Side-chain swaps in a nanobody against a Treponema Se/S carrier-like domain

An arginine on a target helix marks this site, with a lysine one turn along and a valine and phenylalanine offering nonpolar surface nearby. The target is a putative Se/S carrier protein-like domain-containing protein from Treponema, possibly just one domain of it.

Target sequence: MKEYLITFHTHYDSLVCMRAVNKTDNAKTGELTAKLVPVPRSVSSSCGTALKLIFKEGLAFDKDYFSQFDYDAFYYLSEDGKYVEV

Starting nanobody: QVQLVESGGGLVQPRGSLRLSCAASGFTFSLSLMSWYRQAPGKEREMVSTINARRGVTNYSDSVKGRFTISRDNAKNTVYLHMNSLKPEDTAVYYCNADNGLSDPWGQGTQVTVSS

In silico complex, binder last:
Amino acid sequence: MKEYLITFHTHYDSLVCMRAVNKTDNAKTGELTAKLVPVPRSVSSSCGTALKLIFKEGLAFDKDYFSQFDYDAFYYLSEDGKYVEV
Amino acid sequence: QVQLVESGGGLVQPRGSLRLSCAASGFTFSLSLMSWYRQAPGKEREMVSTINARRGVTNYSDSVKGRFTISRDNAKNTVYLHMNSLKPEDTAVYYCNADNGLSDPWGQGTQVTVSS
């Protein structure tokens, strides 16, 4: 299982991204989970909404897919619980 | 009222070309992520291509990369899908989708049939 977090400039941008991901085959089968969450304090001190992505084992991550969305930053959650910008 | 109207579908020979159009009204087209999806009989609707509003960044499914080109004309509130090197596997109903963060409306679809 691999977890990523995307931050956005506006709530509207997060909704566009979430809806596009949820239209994918991987999301429909449950192999990719996309959920809006509060921005973690370790990532930003400001309030906001982020998109949490959870990839089931064996599903490849393709960051280039996300270039179509107007996001702020993209993070990987390391094994020790730290968000690492990618 | 929000409308997306697809056109340009039809019957075409293998290795042929088609251009699909999607005319939009009732929302701010220039701020919307515009997308083409398709659905073949008995299959789930799948993404074909997207083009974002701000930077015109395009994305394509692996099955259409190098053959299809998405473009938009904000002055005409229209998104296009230029389809080249068509294969029987491209046979589907093609749908236009828009998302500006407020809603994500769909068009009614246009049929593309590539004969074998």
């Amino acid at each position: 299982m691999k977890e990523y977090l995307i931050t956005f400039h506006t709530h509207y941008d997060s909704l566009v991204c979430m809806r596009a991901v949820n239209k994918t085959d991987n999301a429909k089968t449950g192999e990719l989970t996309a959920k809006l969450v509060p921005v973690p304090r370790s990532v930003s001190s400001s309030c906001g909404t982020a998109l949490k992505l959870i990839f089931k084992e064996g599903l490849a991550f393709d960051k280039d897919y996300f270039s179509q969305f107007d996001y702020d930053a993209f993070y990987y959650l390391s094994e020790d619980g730290k968000y690492v910008e990618v | 009222q929000v409308q997306l109207v697809e056109s340009g579908g039809g019957l075409v020979q293998p290795r042929g070309s088609l251009r699909l159009s999607c005319a939009a009204s009732g929302f701010t087209f220039s701020l919307s992520l515009m997308s083409w999806y398709r659905q073949a009989p008995g299959k789930e609707r799948e993404m074909v291509s997207t083009i974002n509003a701000r930077r015109g960044v395009t994305n394509y499914s692996d099955s259409v990369k190098g053959r299809f080109t998405i473009s938009r004309d904000n002055a005409k509130n229209t998104v296009y899908l230029h389809m080249n090197s068509l294969k029987p596997e491209d046979t589907a109903v093609y749908y236009c989708n828009a998302d500006n963060g407020l809603s994500d409306p769909w068009g009614q679809g246009t049929q593309v049939t590539v004969s074998s």

All structures and binding changes here are computed predictions, not experimental observations. Numbering runs sequentially along each chain and follows no antibody scheme.

At the start, the binder's CDR3 loop faces target Arg19 and Lys23, while CDR2 lies along target Ser67 to Asp70. Every swap is in the binder, and each mutant is built on and compared with the template, the best design so far.

Mutant 1. Leu33Ile + Leu102Lys. Predicted verdict: a greatly impaired binder. In the template, CDR1 Leu33 rests against target Val16 and Phe69, and CDR3 Leu102 against target Tyr12. The mutant cannot be placed reliably, so its contacts are unknown. Isoleucine branches closer to the backbone and may fit the nonpolar patch poorly, while lysine adds positive charge near target Arg19.

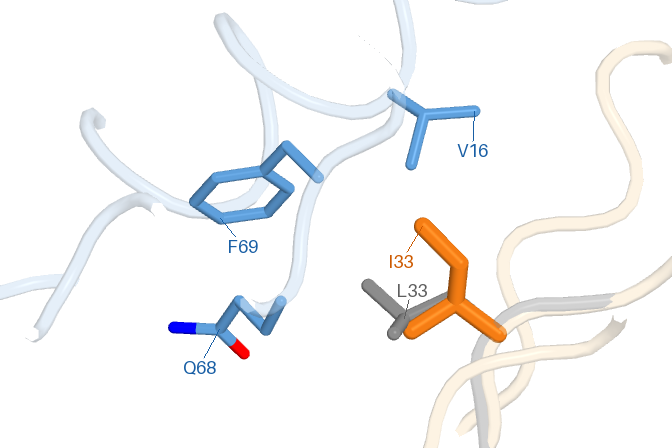
Leu33Ile on the template's pose, with the old side chain gray, the new one orange, and target Val16, Gln68 and Phe69 blue. In every panel, a dashed line is a polar contact in that particular model; the text follows the consensus of the predictions, so the two can differ.

Mutant 2. Predicted binding by Arg54Tyr + Leu102Ile trails far behind the template's. CDR2 Arg54 forms salt bridges with target Asp13 and Asp70, which neutral tyrosine cannot reproduce. No dependable complex emerges, and the lost charge is a plausible cause.

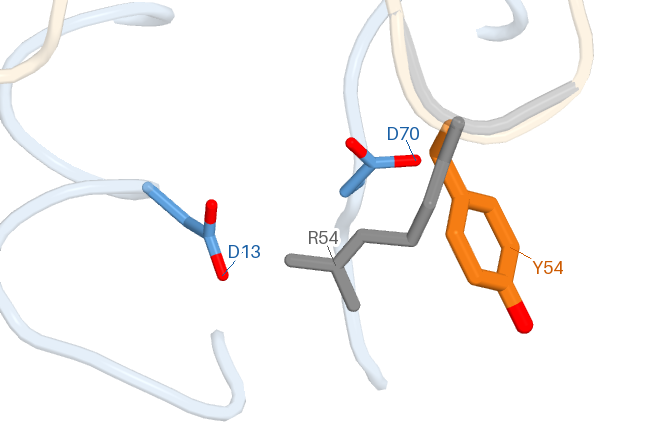
Arg54Tyr on the template's pose, beside target Asp13 and Asp70.

Mutant 3. Judged against the template, Asn59Gln + Leu102Asp confers improved predicted binding. CDR2 Asn59 only leans on target Gln68. The longer glutamine keeps that contact, reaches target Tyr65, and hydrogen-bonds to target Ser67 and the Asp64 backbone. Asp102 gives up leucine's packing and merely grazes target Tyr12 and Arg19, though its charge may suit that arginine. Either swap could be responsible, and both enter the template.

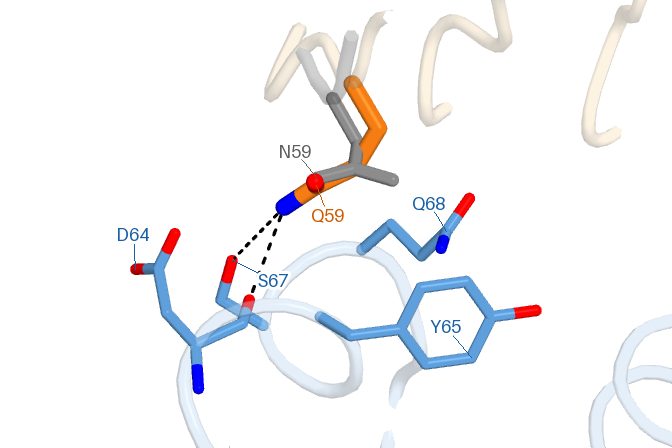
Asn59Gln with target Asp64, Tyr65, Ser67 and Gln68.

Mutant 4. What Thr50Ser + Arg54Gly + Arg55Lys does is sharply reduce computed binding. In the template's CDR2, Thr50 hydrogen-bonds to target Gln68, both arginines pair with target Asp70, and Arg55 also bonds to the backbone of target Ser67 and Phe69. The mutant's placement is uncertain, perhaps because replacing both arginines dismantles this network.

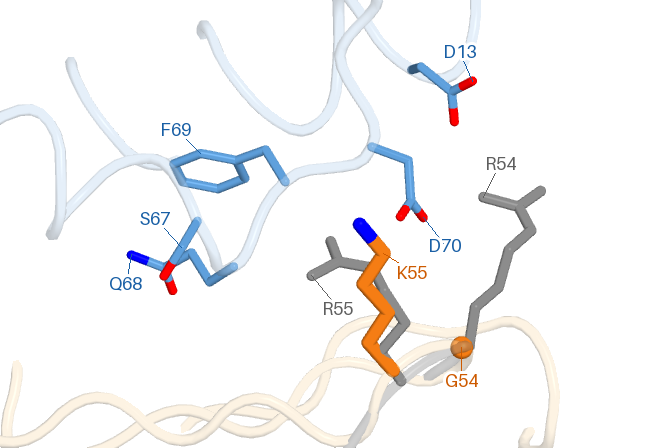
Arg54Gly + Arg55Lys on the template's pose, near target Asp13 and Ser67 to Asp70.

Mutant 5. The takeaway for Gly101Leu + Asp104Ser: predicted binding deteriorates severely. The template's CDR3 holds target Arg19 through the Gly101 backbone and through Asp104, which also pairs with target Lys23. The mutant finds no convincing position. Leucine may distort the loop, and serine cannot form salt bridges.

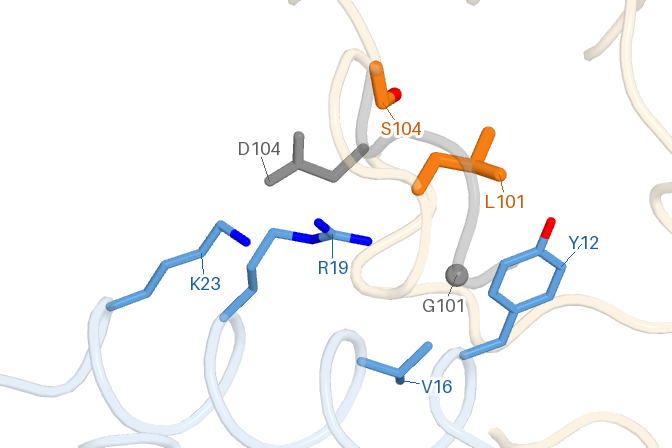
Gly101Leu + Asp104Ser on the template's pose, facing target Tyr12, Val16, Arg19 and Lys23.

Mutant 6. With Gln59Asn + Asn100Asp + Asp102Pro in place, the target is predicted to be engaged far worse than by the template. Shortening Gln59 risks its hydrogen bonds, while CDR3 Asn100 and Asp102 only brush the surface around target Tyr12. Proline might bend the loop unfavorably, but without a trustworthy structure the contacts do not settle the cause.

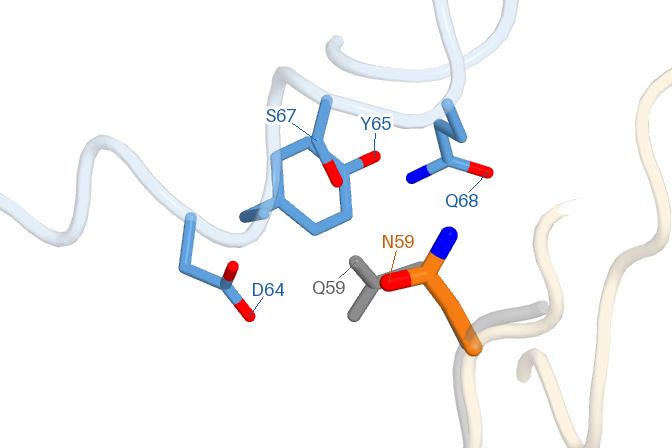
Gln59Asn on the template's pose, with target Asp64, Tyr65, Ser67 and Gln68.

Mutant 7. Arg54Lys + Gly101Ser. Computed verdict: a much weaker binder. Its orientation is unresolved. Lysine keeps the charge but lacks the broad, forked tip with which Arg54 spans target Asp13 and Asp70. Serine may restrict the backbone shape that lets Gly101 bond to target Arg19. Either could matter, conservative as both look.

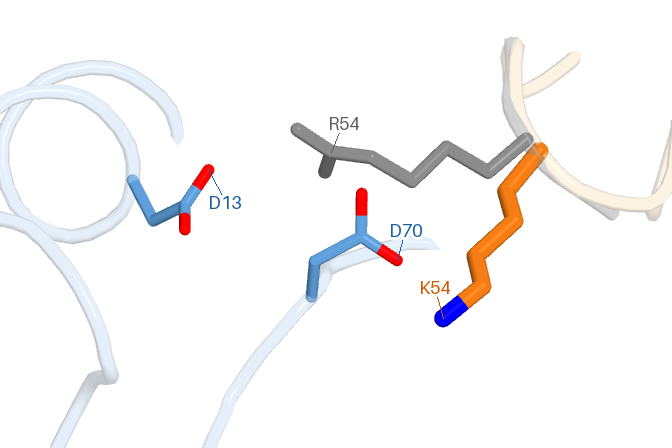
Arg54Lys on the template's pose, beside target Asp13 and Asp70.

Mutant 8. Modelled binding by Val57Thr + Gln59Asn + Asp99Asn falls far short of the template's. Val57 and Gln59 lie against target Ser67 and Gln68, while CDR3 Asp99 touches target Val16 and pairs with target Arg19. New contacts cannot be assigned. Neutralizing Asp99 is a reasonable suspect, though the CDR2 swaps may contribute.

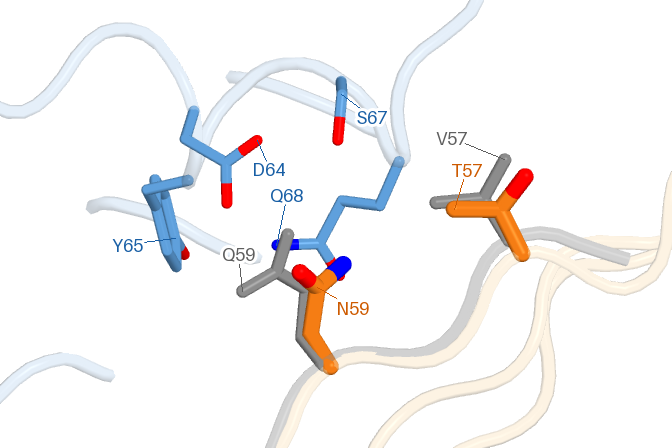
Val57Thr + Gln59Asn on the template's pose, with target Asp64, Tyr65, Ser67 and Gln68.

Mutant 9. Relative to the template, Thr50Ala + Arg55Ala + Asp102Ile confers greatly diminished predicted binding. Alanines cannot supply Thr50's hydrogen bond to target Gln68 or Arg55's hold on target Asp70 and the neighboring backbone. Isoleucine also removes an acid near target Arg19. Together these losses may explain why no clear binding mode appears.

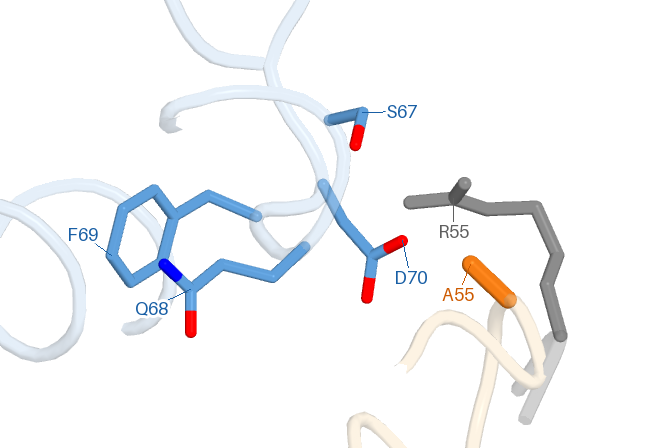
Arg55Ala on the template's pose, along target Ser67 to Asp70.

Mutant 10. In essence, Thr50His + Asp99Phe + Ser103Tyr cuts expected binding steeply. Rings replace small polar groups at Thr50, which bonds to target Gln68, and at Asp99 and Ser103, which respectively pair with and skim target Arg19. The resulting geometry is unreliable, and crowding and lost charge are both plausible causes.

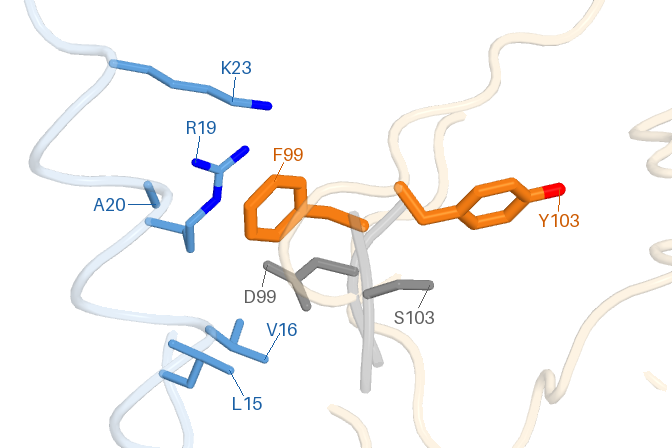
Asp99Phe + Ser103Tyr with target Leu15, Val16, Arg19, Ala20 and Lys23.

Mutant 11. The upshot for Arg55Gln + Asn97Asp + Ser103Glu: computed binding deteriorates drastically. CDR3 Asn97 and Ser103 lightly touch target Lys23 and Arg19, respectively, so acids there look complementary. Yet the mutant has no well-defined fit. Any attraction may be outweighed by losing Arg55's salt bridge to target Asp70, or by repulsion within an already acidic CDR3.

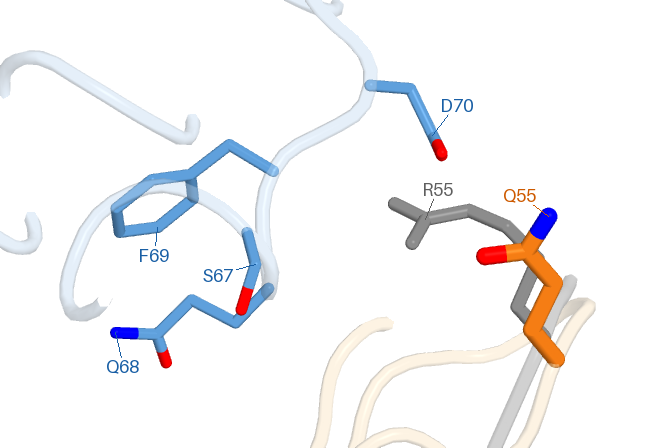
Arg55Gln on the template's pose, along target Ser67 to Asp70.

Mutant 12. Carrying Leu33Val + Asn97Gly + Gly101Ser, the nanobody is predicted to engage the target much less well than the template does. Valine may fall short of target Val16 and Phe69, which Leu33 reaches. Adding one glycine and removing another could reshape CDR3 beside target Arg19 and Lys23. The modelled complex is too uncertain to distinguish these possibilities.

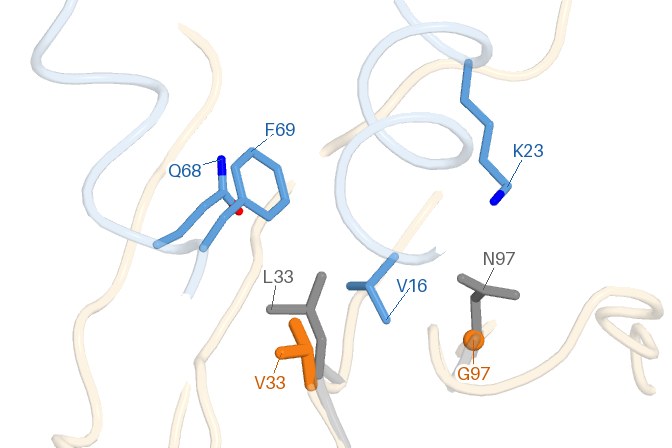
Leu33Val + Asn97Gly on the template's pose, with target Val16, Lys23, Gln68 and Phe69.

Mutant 13. Asn52Val + Gln59Met + Asn100Leu. Predicted verdict: a severely impaired binder. Every swap trades an amide for a nonpolar group, and no credible arrangement results. CDR2 Asn52 hydrogen-bonds to the backbone of target Gln68, so valine may leave that backbone without a partner. Methionine likewise cannot keep Gln59's hydrogen bonds.

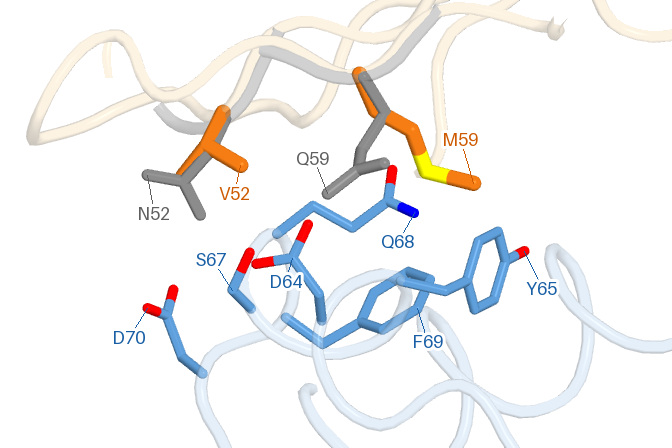
Asn52Val + Gln59Met on the template's pose, near target Asp64, Ser67, Gln68 and Asp70.

Mutant 14. Predicted binding by Leu31Asp + Ala53Gly + Gln59Asn surpasses the template's. Positions 31 in CDR1 and 53 in CDR2 make no persistent target contact before or after, and Asn59 retains only the packing against target Gln68. Elsewhere, binder Asn52 gains a hydrogen bond to target Asp70, and framework Glu46 no longer sits near the like-charged target Asp25. The binder may settle slightly differently, though no swap can be singled out. Gln59's extra bonds are evidently dispensable here. All three swaps enter the template.

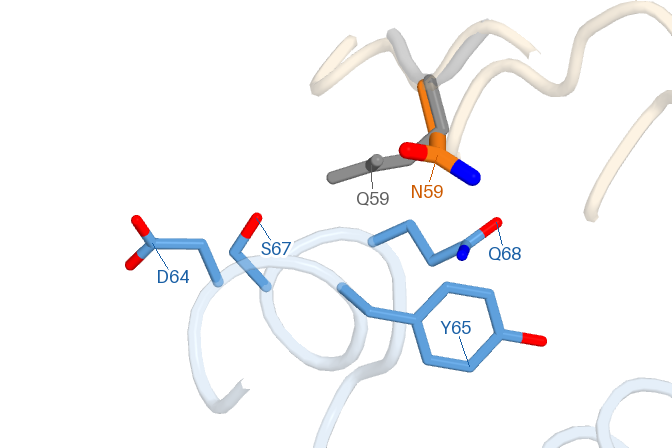
Gln59Asn with target Asp64, Tyr65, Ser67 and Gln68.

Mutant 15. Against the new template, Leu33Thr + Asp99Phe + Asp104Glu confers far poorer modelled binding. Threonine puts a hydroxyl where Leu33 meets target Val16 and Phe69, phenylalanine removes an acid from beside target Arg19, and glutamate lengthens the one bridging target Arg19 and Lys23. Any of these could account for the mutant's ill-defined placement.

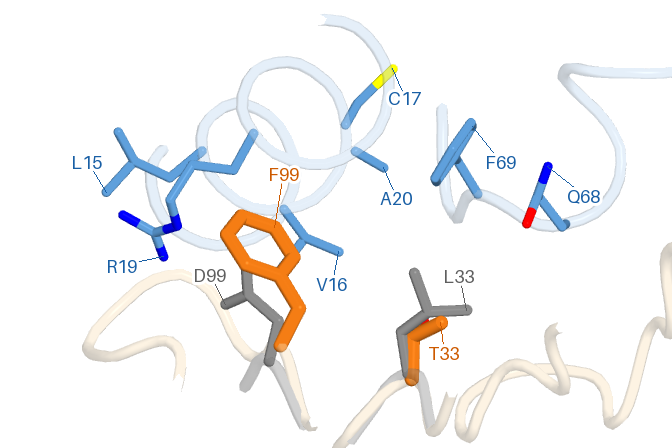
Leu33Thr + Asp99Phe on the template's pose, near target Val16, Arg19, Gln68 and Phe69.

Mutant 16. What Gly101Ser + Ser103Asn + Asp104Asn does is greatly lower predicted binding. Asparagine matches Asp104 in size but cannot keep its salt bridges to target Arg19 and Lys23. That suggests charge matters, although Gly101, another partner of that arginine, changes too, and the new interface cannot be read with confidence.

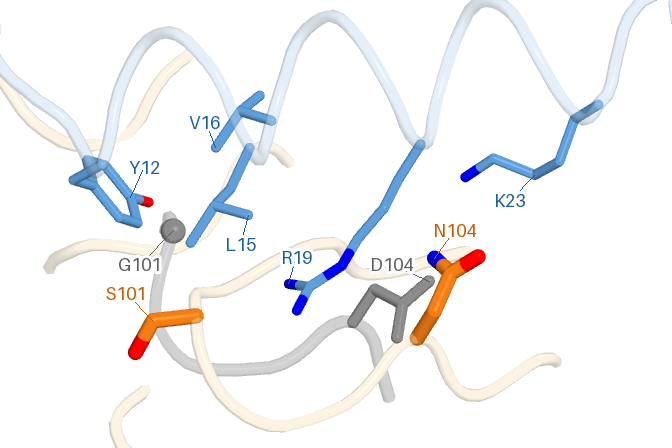
Gly101Ser + Asp104Asn with target Tyr12, Leu15, Val16, Arg19 and Lys23.

Mutant 17. The takeaway for Leu33Phe + Asn52Gln + Asn97Tyr: expected binding worsens sharply. Every side chain grows, and the docking becomes doubtful. Phenylalanine may overfill Leu33's place against target Val16 and Phe69, glutamine may overshoot Asn52's bonds to target Gln68 and Asp70, and tyrosine may crowd target Lys23.

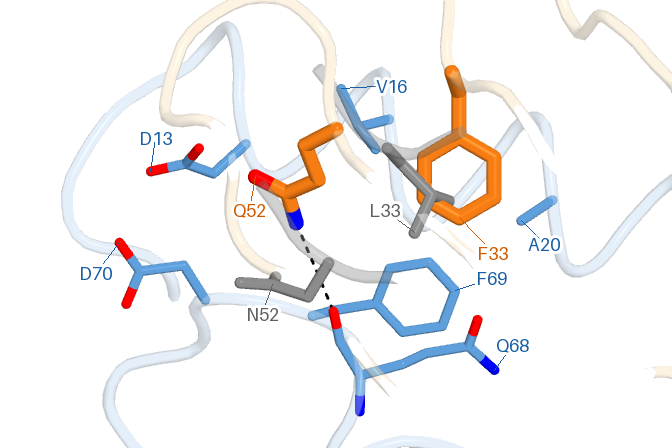
Leu33Phe + Asn52Gln near target Val16, Gln68, Phe69 and Asp70.

Mutant 18. With Ser32Gly + Arg55Lys + Asn100Asp in place, predicted engagement of the target is worse than the template's. Lys55 keeps the hydrogen bonds to the backbone of target Ser67 and Phe69 but loses the salt bridge to target Asp70. Position 32 still has no lasting contact, and position 100 still grazes target Tyr12 and Val16. The missing bridge is the likeliest explanation, though it is not tested alone.

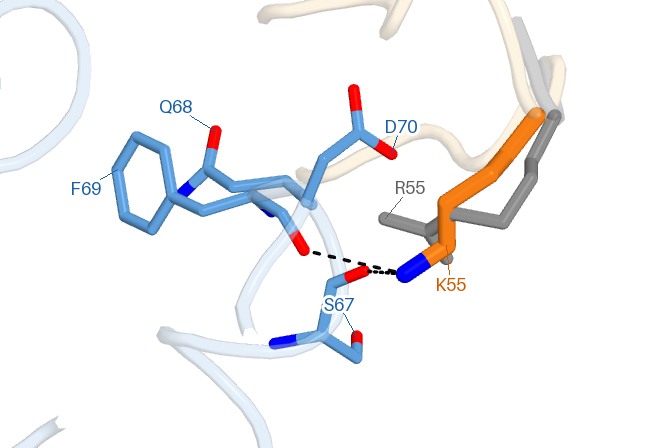
Arg55Lys with target Ser67, Gln68, Phe69 and Asp70.

The best design overall is mutant 14: QVQLVESGGGLVQPRGSLRLSCAASGFTFSDSLMSWYRQAPGKEREMVSTINGRRGVTNYSDSVKGRFTISRDNAKNTVYLHMNSLKPEDTAVYYCNADNGDSDPWGQGTQVTVSS

It differs from the start by Leu31Asp + Ala53Gly + Leu102Asp, position 59 having returned to asparagine. Its interface is modelled confidently, and its predicted binding is far better than the starting design's. None of the changed residues makes a firm target contact, so the benefit is probably indirect.

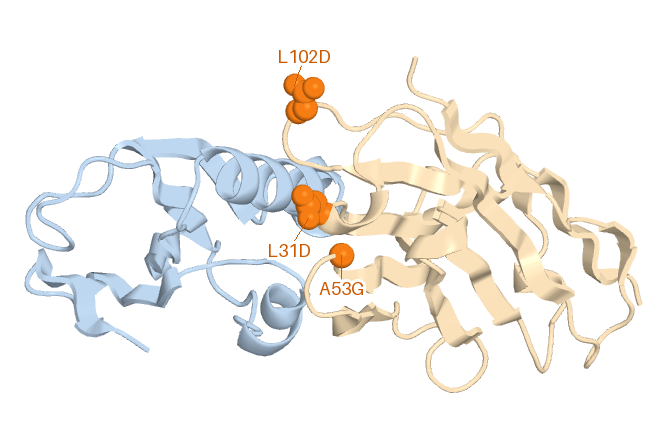
The whole final complex, target pale blue and binder pale orange, with side chains that differ from the start as orange spheres.

For this target, the predictions favor two oppositely charged binder loops and a small nonpolar contact. In CDR3, the short acids Asp99 and Asp104 and the Gly101 backbone hold target Arg19, with Asp104 also reaching target Lys23. In CDR2, Arg54 and Arg55 meet target Asp70, and Arg54 also meets target Asp13. Compact, polar Thr50 and Asn52 hydrogen-bond to target Gln68, with Val57 and Asn59 packed alongside. Leu33 supplies a medium-sized aliphatic group for target Val16 and Phe69. Framework Tyr37 and Trp106 lie against target Lys23, and the Arg45 backbone bonds to target Lys28, though these positions are untested.

Because swaps always come in groups, advice on any single position is an inference. The predictions disfavor designs that neutralize the paired charges, replace either CDR2 arginine even with lysine, give Gly101 a side chain, or reshape Leu33. They favor keeping this core intact and varying the residues at its edges.